# Side-chain swaps in a minibinder against a bacterial histidine kinase

The target is a bacterial histidine kinase, possibly a single domain of it. Its binding site spans helices, strands and loops, and mixes exposed hydrophobic side chains with charged ones, many of them basic.

Target sequence: MEPTELSVEWVCRRIVEEAHDAVIFADREGKIRLWNTGAEETFGYTAEEALGQSLDLIIPEKHRPSHWAGYYWVMETGVTRYGRDLLKVPALRKDGRRISIEFTIVPVKDGTGRMLGIAAIIRDVTRRWEEEKALRTRLAELEARLTATD

Starting binder, 71 residues: DEEDEEDDLSVMVTHLMLVKGYKGEGKEKGIEEYKKIIAKSSEKLVKQFDVVLENVDKYSFDELLELARKV

The binder's first helix lies across the target's strand residues Leu87 to Pro90, with its acidic end near Lys62, Arg98 and Arg136. The following loop reaches the target's Trp73, and helices 2 and 4 also meet the site.

Each trial makes one or more swaps in the working design, the best so far. All structures and outcomes come from computational predictions, not measurements.

## Trial 1: Ser10Glu

Ser10, in binder helix 1, grazes the target's Lys88 and Val89. The predicted outcome of Ser10Glu for engagement of the target is essentially no change, and the swap is not kept. Glutamate hydrogen-bonds to the target's Trp129, but binder Val11 loses contact with Val89, so the changes may cancel.

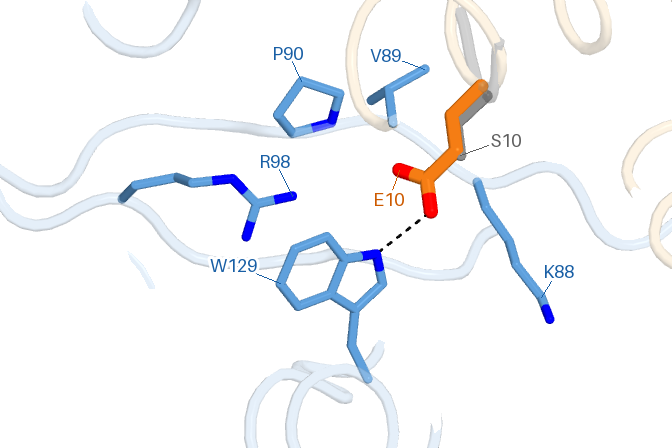
Ser10Glu, with the old side chain gray, the new one orange, and target residues including Lys88, Val89 and Trp129 blue. Each close-up shows one of several predicted models, with close polar atoms joined by dashes; the text counts only contacts that most of the models share.

## Trial 2: Glu3Phe, Asp4Phe and Leu18Thr

In helix 1, Glu3 forms a salt bridge with the target's Arg98 and touches Trp129, Asp4 brushes Lys62, and Leu18 rests against Leu87 and Ile105. One would expect this variant to bind more weakly than the working design. The phenylalanines meet the target's Lys133 and Lys62, while Thr18 makes only glancing contacts. The lost salt bridge and reduced hydrophobic packing could both contribute.

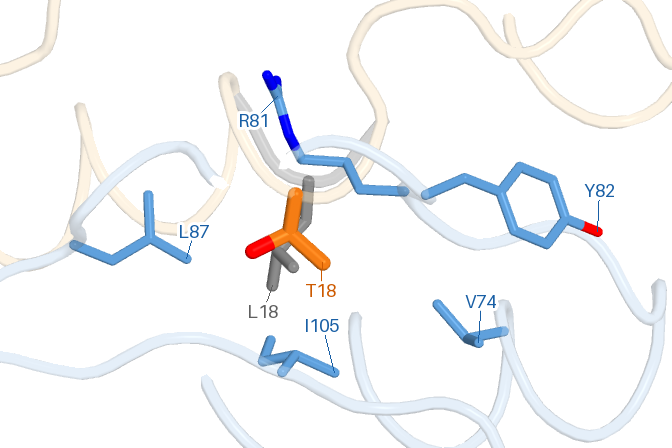
Leu18Thr beside the target's Val74, Arg81, Leu87 and Ile105.

## Trial 3: Val11Tyr, Thr14Ile and Tyr34Phe

In helix 1, Val11 contacts the target's His63, Val89 and Pro90, while Thr14 lies against Leu87 and Val89 and hydrogen-bonds to the Lys88 backbone. Tyr34, in helix 2, touches the target's Ser66. Once these swaps are made, the modelled interaction is undermined. The packing survives, and Tyr11 adds the target's Ser66 and His67. However, isoleucine lacks the hydroxyl for the backbone bond, and binder Lys20 loses its salt bridge with Asp85. These losses may outweigh the added contact.

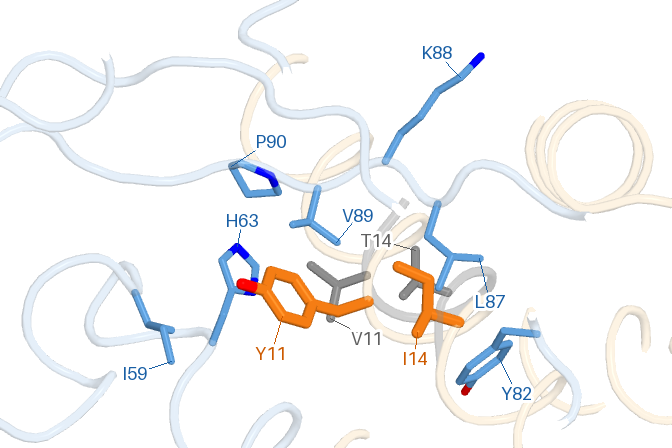
Val11Tyr and Thr14Ile with the target's His63 and Leu87 to Pro90.

## Trial 4: His15Gln

His15, in helix 1, only skims the target's Ser66, Ala69 and Gly70. Computed against the working design, His15Gln is positive for binding, and it is carried forward. Glutamine settles against Ser66, suggesting that a flexible polar side chain fits this helical surface better than a rigid ring.

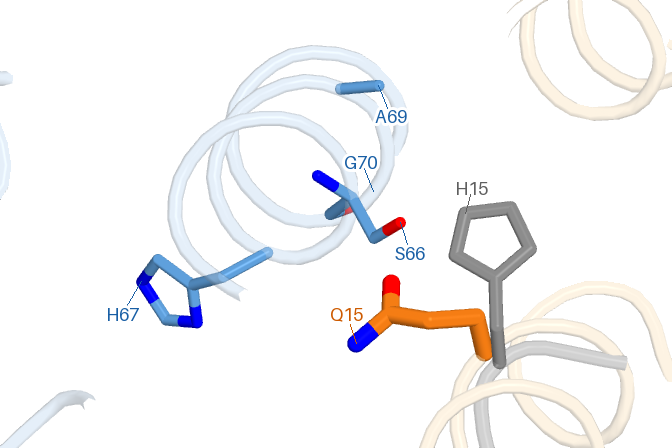
His15Gln facing the target's Ser66, His67, Ala69 and Gly70.

## Trial 5: Ser10Glu, Val11Thr and Tyr22Asn

Binder Ser10 grazes the target's Lys88 and Val89, Val11 meets His63, Val89 and Pro90, and the loop residue Tyr22 covers Trp73, Thr77 and Val79. Under these swaps, predicted binding is far worse. Glu10 hydrogen-bonds to the target's Trp129, but Thr11 keeps only His63 and Asn22 only Val79. Since Ser10Glu alone is neutral, the lost hydrophobic contacts are the likelier cause.

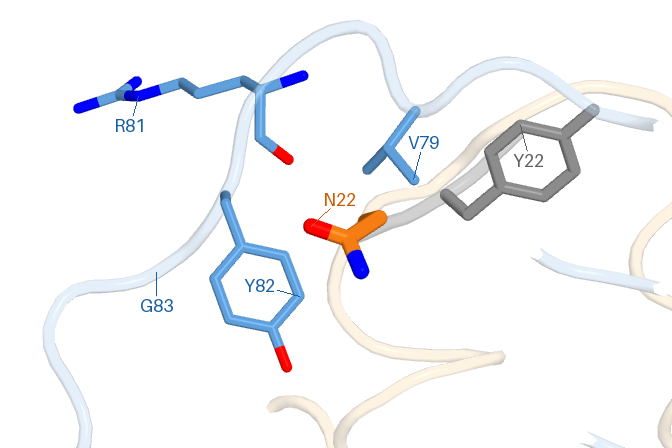
Tyr22Asn near the target's Val79, Arg81 and Tyr82, with the old binder laid onto the new pose.

## Trial 6: Met17Phe

Met17, in helix 1, lies against the target's Asp85 and Leu87. The predicted outcome of Met17Phe is no real change, so methionine stays. The ring keeps both partners, although binder Lys20 loses its salt bridge with Asp85. Either hydrophobic side chain seems able to cover this patch.

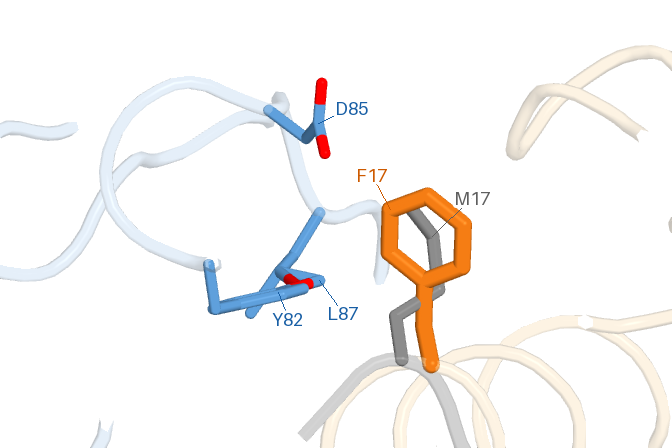
Met17Phe with the target's Tyr82, Asp85 and Leu87.

## Trial 7: Glu3Tyr, Thr14Tyr and Tyr22Asn

Binder Glu3 now pairs with the target's Arg98 and Lys133, Thr14 bonds to the Lys88 backbone, and Tyr22 covers the Trp73 patch. One would expect this variant to hold the target less tightly. Tyr3 rests on the target's Pro60, Pro90 and Arg98, Tyr14 reaches Phe103, and Asn22 hydrogen-bonds to Thr77 and the Gly78 backbone. These gains apparently fail to repay the lost salt bridges, strand hydrogen bond and Trp73 contact.

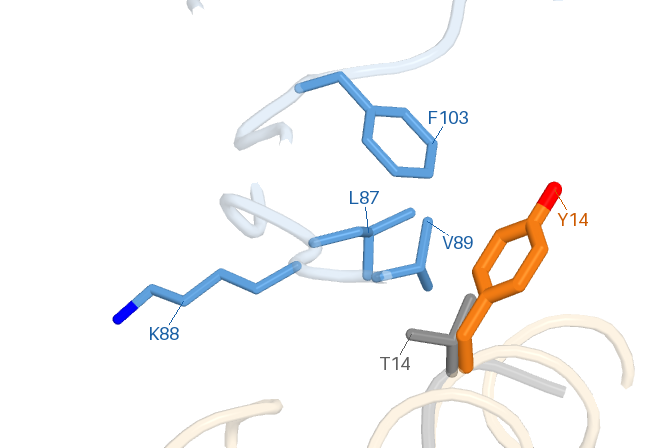
Thr14Tyr among the target's Leu87, Lys88, Val89 and Phe103.

## Trial 8: Thr14Trp, Asp62Ser and Arg69Glu

Binder Thr14 bonds to the backbone of the target's Lys88. In helix 4, Asp62 forms a salt bridge with that lysine, and Arg69 touches the target's like-charged Arg136. Once these swaps are made, the predicted interaction is severely undermined. The binder cannot be placed reliably, so its new contacts are unknown. Removing both polar links to Lys88 while adding bulk may be responsible.

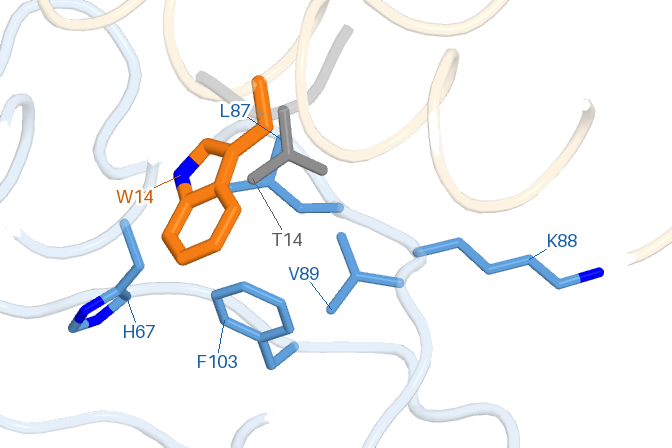
Thr14Trp with the target's His67, Leu87, Lys88 and Val89.

## Trial 9: Val19Pro

Val19, at the end of helix 1, touches the target's Trp73. The computed effect of Val19Pro is negative for binding. Proline still meets Trp73, but binder Glu3, Gln15 and Tyr22 lose their links to Arg98, Ser66 and Thr77, respectively. Lacking an amide hydrogen, proline may distort the helix and shift its seating.

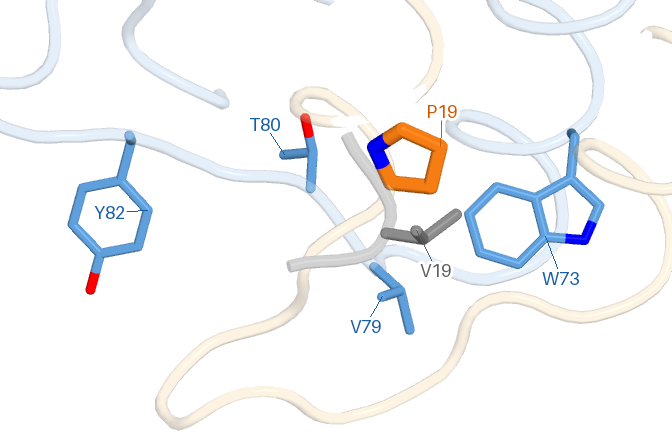
Val19Pro near the target's Trp73, Val79 and Tyr82.

## Trial 10: Asp7Ile, Tyr22Met and Arg69Trp

Asp7, in helix 1, touches the target's Pro90 and pairs with Arg98. Binder Tyr22 covers the Trp73 patch, and Arg69 lies against Arg136. Under these swaps, modelled binding is much worse. No dependable arrangement of the complex emerges, so contacts cannot explain the result, though isoleucine could not keep the Asp7 salt bridge.

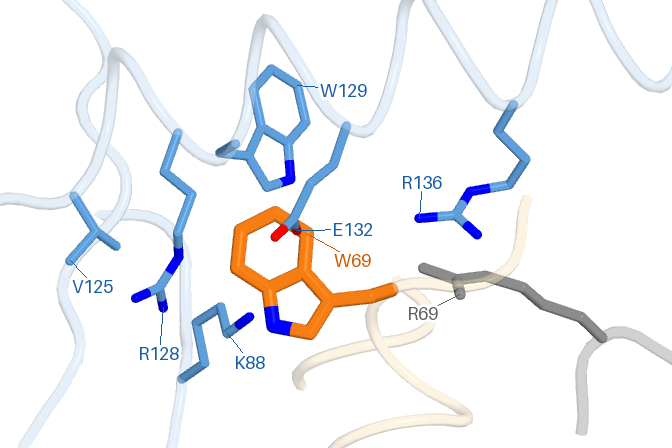
Arg69Trp near the target's Trp129, Glu132 and Arg136, with the variant laid onto the earlier design's pose.

## Trial 11: Gln15Phe

Binder Gln15 sits against the target's Ser66. The predicted outcome of Gln15Phe for engagement is a large loss. Phenylalanine finds no stable partner, and binder Lys20 loses its salt bridge with Asp85, although Asp4 gains one with Lys62. Both histidine and phenylalanine trail glutamine, which suggests that rings fit poorly here.

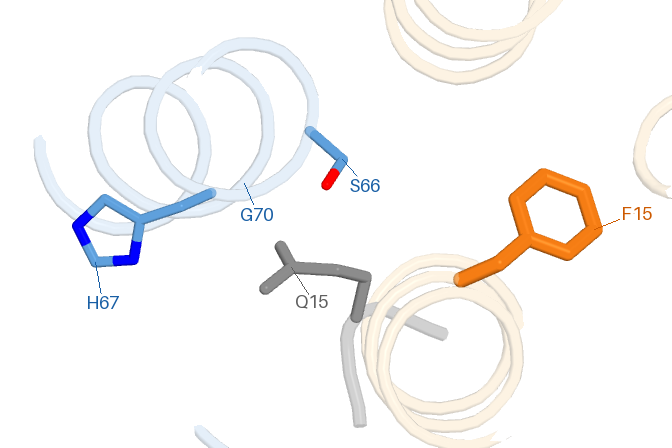
Gln15Phe opposite the target's Ser66, His67 and Gly70.

## Trial 12: Glu6Met

In the working design, Glu6 of helix 1 only brushes the target's Arg136. One would expect the Glu6Met variant to bind about as tightly, and it is not kept. Methionine merely skims the target's Trp129 and Arg136, so probably little is gained or lost.

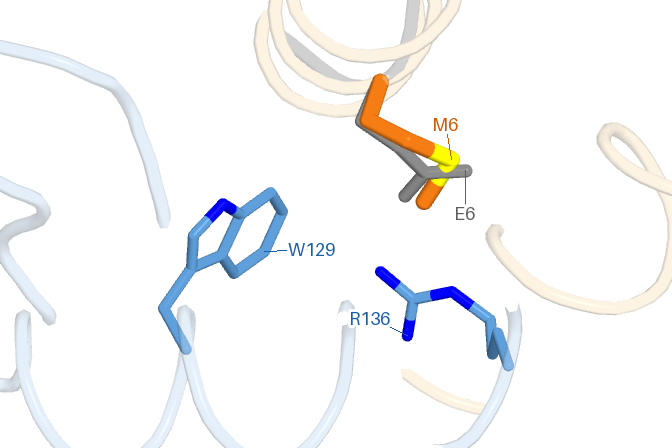
Glu6Met beside the target's Trp129 and Arg136.

## Trial 13: Tyr22Val

Binder Tyr22 spans the target's Trp73, Thr77 and Val79. Once Tyr22Val is made, the modelled interaction is roughly preserved, and tyrosine stays. Valine retains only Trp73, so a modest hydrophobic contact there may be enough.

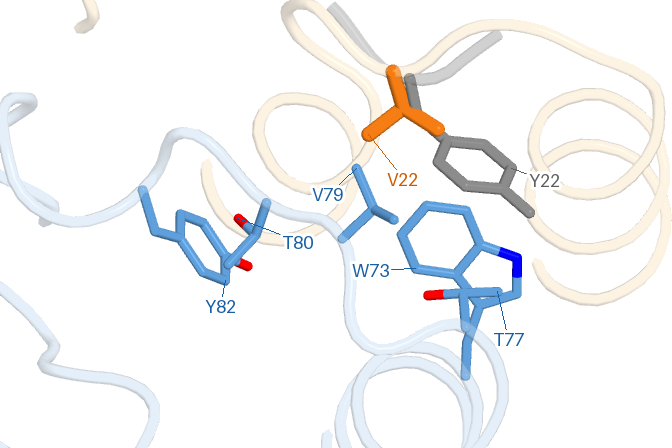
Tyr22Val with the target's Trp73, Thr77 and Val79.

## Trial 14: Leu18Ile, Gly21Lys and Ile37Lys

Binder Leu18 now rests on the target's Gly70 and Val74, Gly21 in the loop has no lasting contact, and Ile37 in helix 2 touches Pro65. The computed result is strongly negative for binding. The binder's placement is too uncertain to read contacts from. Branching near the helix backbone, a less flexible loop or a charge beside Pro65 could each be at fault.

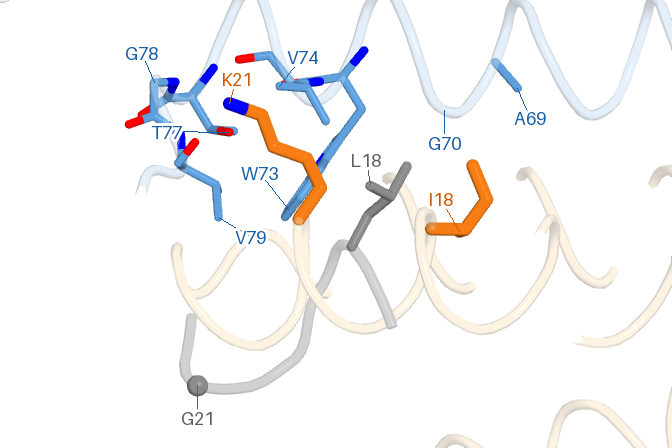
Leu18Ile and Gly21Lys near the target's Gly70, Trp73 and Val74, with the variant laid onto the earlier design's pose.

## Trial 15: Ile37Phe

Binder Ile37 leans on the target's Pro65. Under Ile37Phe, predicted binding is worse. The ring keeps Pro65 and adds Ser66, so the contacts do not explain the loss. Its shape may simply fit less comfortably.

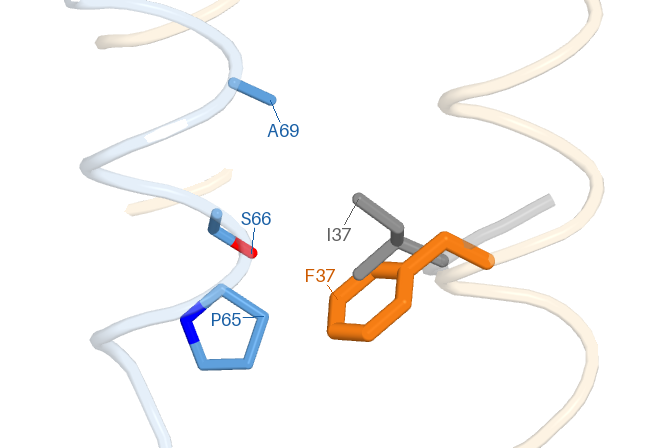
Ile37Phe beside the target's Pro65, Ser66 and Ala69.

## Trial 16: Val11Thr, Met17Phe and Gly30Leu

Binder Val11 meets the target's His63, Val89 and Pro90, Met17 covers Asp85 and Leu87, and Gly30 in helix 2 hardly reaches Trp73. The predicted outcome for engagement is an improvement, and all three swaps enter the working design.

Thr11 keeps only His63, Phe17 keeps methionine's partners, and Leu30 nestles against the target's Ala69 and Trp73. Binder Glu33 gains contact with Ala69 and Ser10 with Trp129, while Asp4 takes over the Arg98 salt bridge from Glu3. Leucine plausibly fills space that glycine leaves empty, but it is not tested alone, so the credit belongs to the combination.

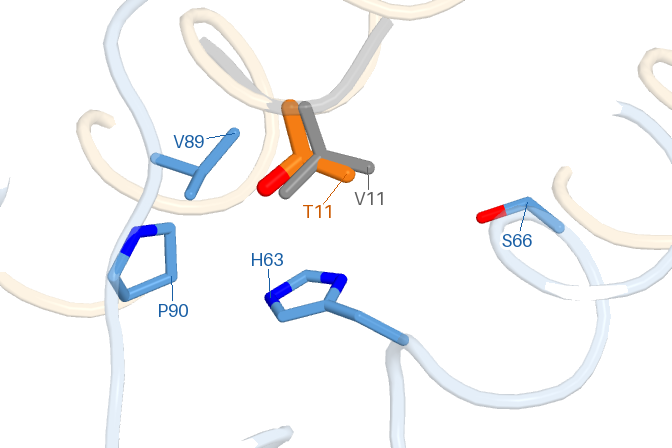
Val11Thr with the target's His63, Ser66, Val89 and Pro90.

## Trial 17: Glu6Leu, Ser10Gln and Leu18Asp

Binder Glu6 now forms a salt bridge with the target's Arg136, Ser10 touches Trp129, and Leu18 rests on Gly70 and Val74. One would expect this variant to bind far more weakly. Leu6 meets the target's Lys133, Gln10 spreads over Lys88, Val89 and Trp129, and Asp18 pairs with Arg81 and touches Leu87. Binder Gln15 and Phe17 lose Ser66 and Leu87, respectively. A carboxylate in hydrophobic surroundings may cost more than its salt bridge returns, though the other swaps could contribute.

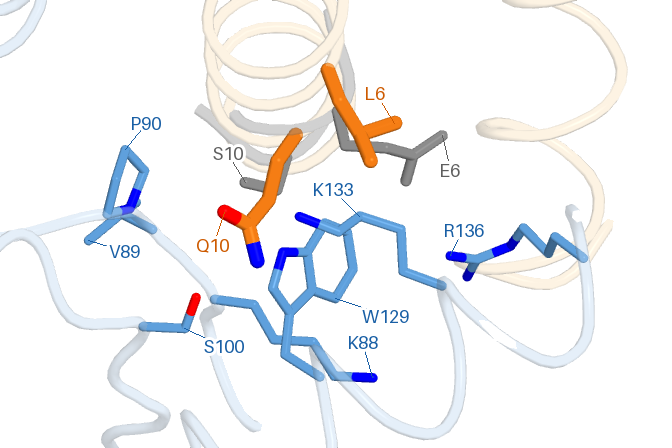
Ser10Gln and Glu6Leu near the target's Lys88, Trp129, Lys133 and Arg136.

## Trial 18: Ser10Gly, Thr11Leu and Phe17Asn

Binder Ser10 touches the target's Trp129, Thr11 meets His63, and Phe17 covers Asp85 and Leu87. Once these swaps are made, the modelled interaction is weakened. Leu11 adds the target's Val89, but Gly10 and Asn17 make only faint contacts, and Gln15 leaves Ser66. Lost cover over Leu87 and glycine's tendency to loosen helices are both plausible causes.

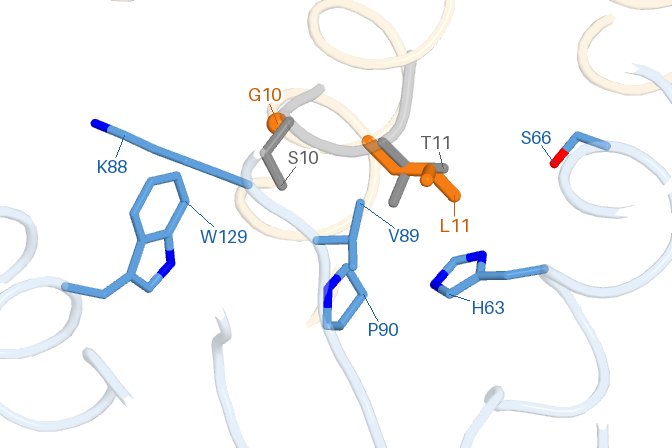
Thr11Leu and Ser10Gly with the target's His63, Lys88, Val89 and Trp129.

## Trial 19: Glu6Phe, Gly26Ile and Phe61Gln

Binder Glu6 pairs with the target's Arg136, Gly26 in the loop grazes Trp73, and Phe61 in helix 4 lies over Leu87 and Lys88. The computed outcome is strongly negative for binding. Phe6 meets the target's Trp129, Ile26 reaches Trp73 and Thr77, and Gln61 keeps only Leu87. Binder Leu65 also loses Trp129. Looser helix 4 packing, the missing Arg136 salt bridge or strain in the loop might account for the drop.

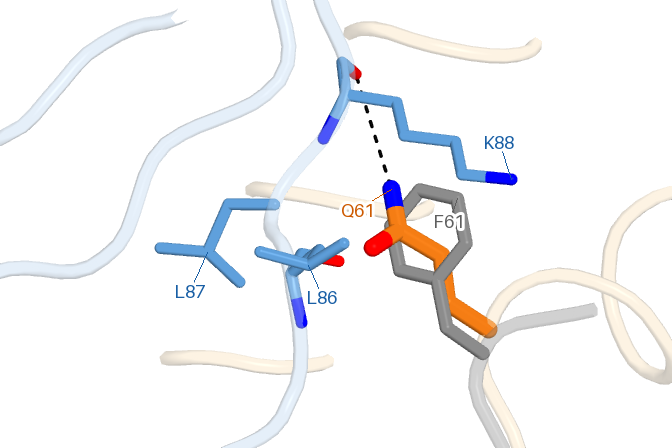
Phe61Gln beside the target's Leu86, Leu87 and Lys88.

## The resulting design: Val11Thr, His15Gln, Met17Phe and Gly30Leu

The overall best design comes from trial 16 and includes the swap from trial 4. It is predicted to bind better than the starting design, and its interface is modelled with confidence.

Final sequence: DEEDEEDDLSTMVTQLFLVKGYKGEGKEKLIEEYKKIIAKSSEKLVKQFDVVLENVDKYSFDELLELARKV

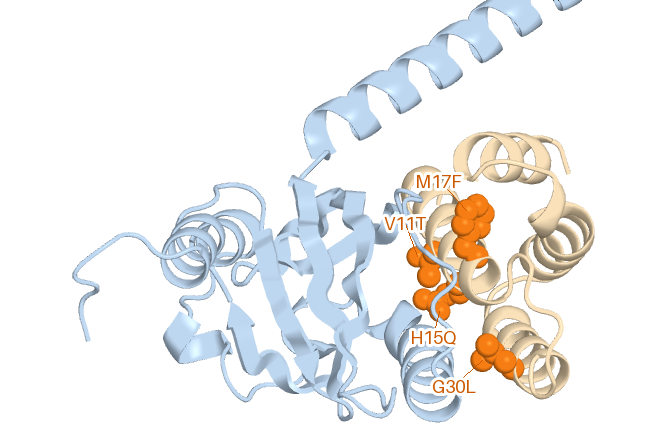
The whole final complex, with the target pale blue, the binder pale orange and the side chains that differ from the start as orange spheres.

## What this target wants from a binder

The predictions favor an interface carried by helix 1. Acidic binder residues at positions 4, 6, 7 and 8 complement the target's Arg98, Arg136 and Lys62. A small side chain at 11 meets His63, and threonine at 14 both packs against the strand and bonds to the Lys88 backbone. Every variant replacing that threonine fares worse, though each carries other swaps. The clearest single preference is glutamine at 15, facing Ser66.

Hydrophobic cover of the target's Leu87 and the surface around Trp73 is also favored. In the binder, this means methionine or phenylalanine at 17, leucine at 18, valine at 19, tyrosine or valine at 22 and, as part of a combination, leucine at 30. Binder Ile37 covers Pro65, while Phe61 and Asp62 engage Lys88.

The predictions argue against phenylalanine at 15 or 37 and proline at 19. With less certainty, because the swaps come in groups, they also discourage bulk at 14, polar residues at 17, 18, 22 or 61, and trading salt-bridging acids for hydrophobic side chains. New contacts alone do not ensure better predicted binding, especially when they displace existing ones.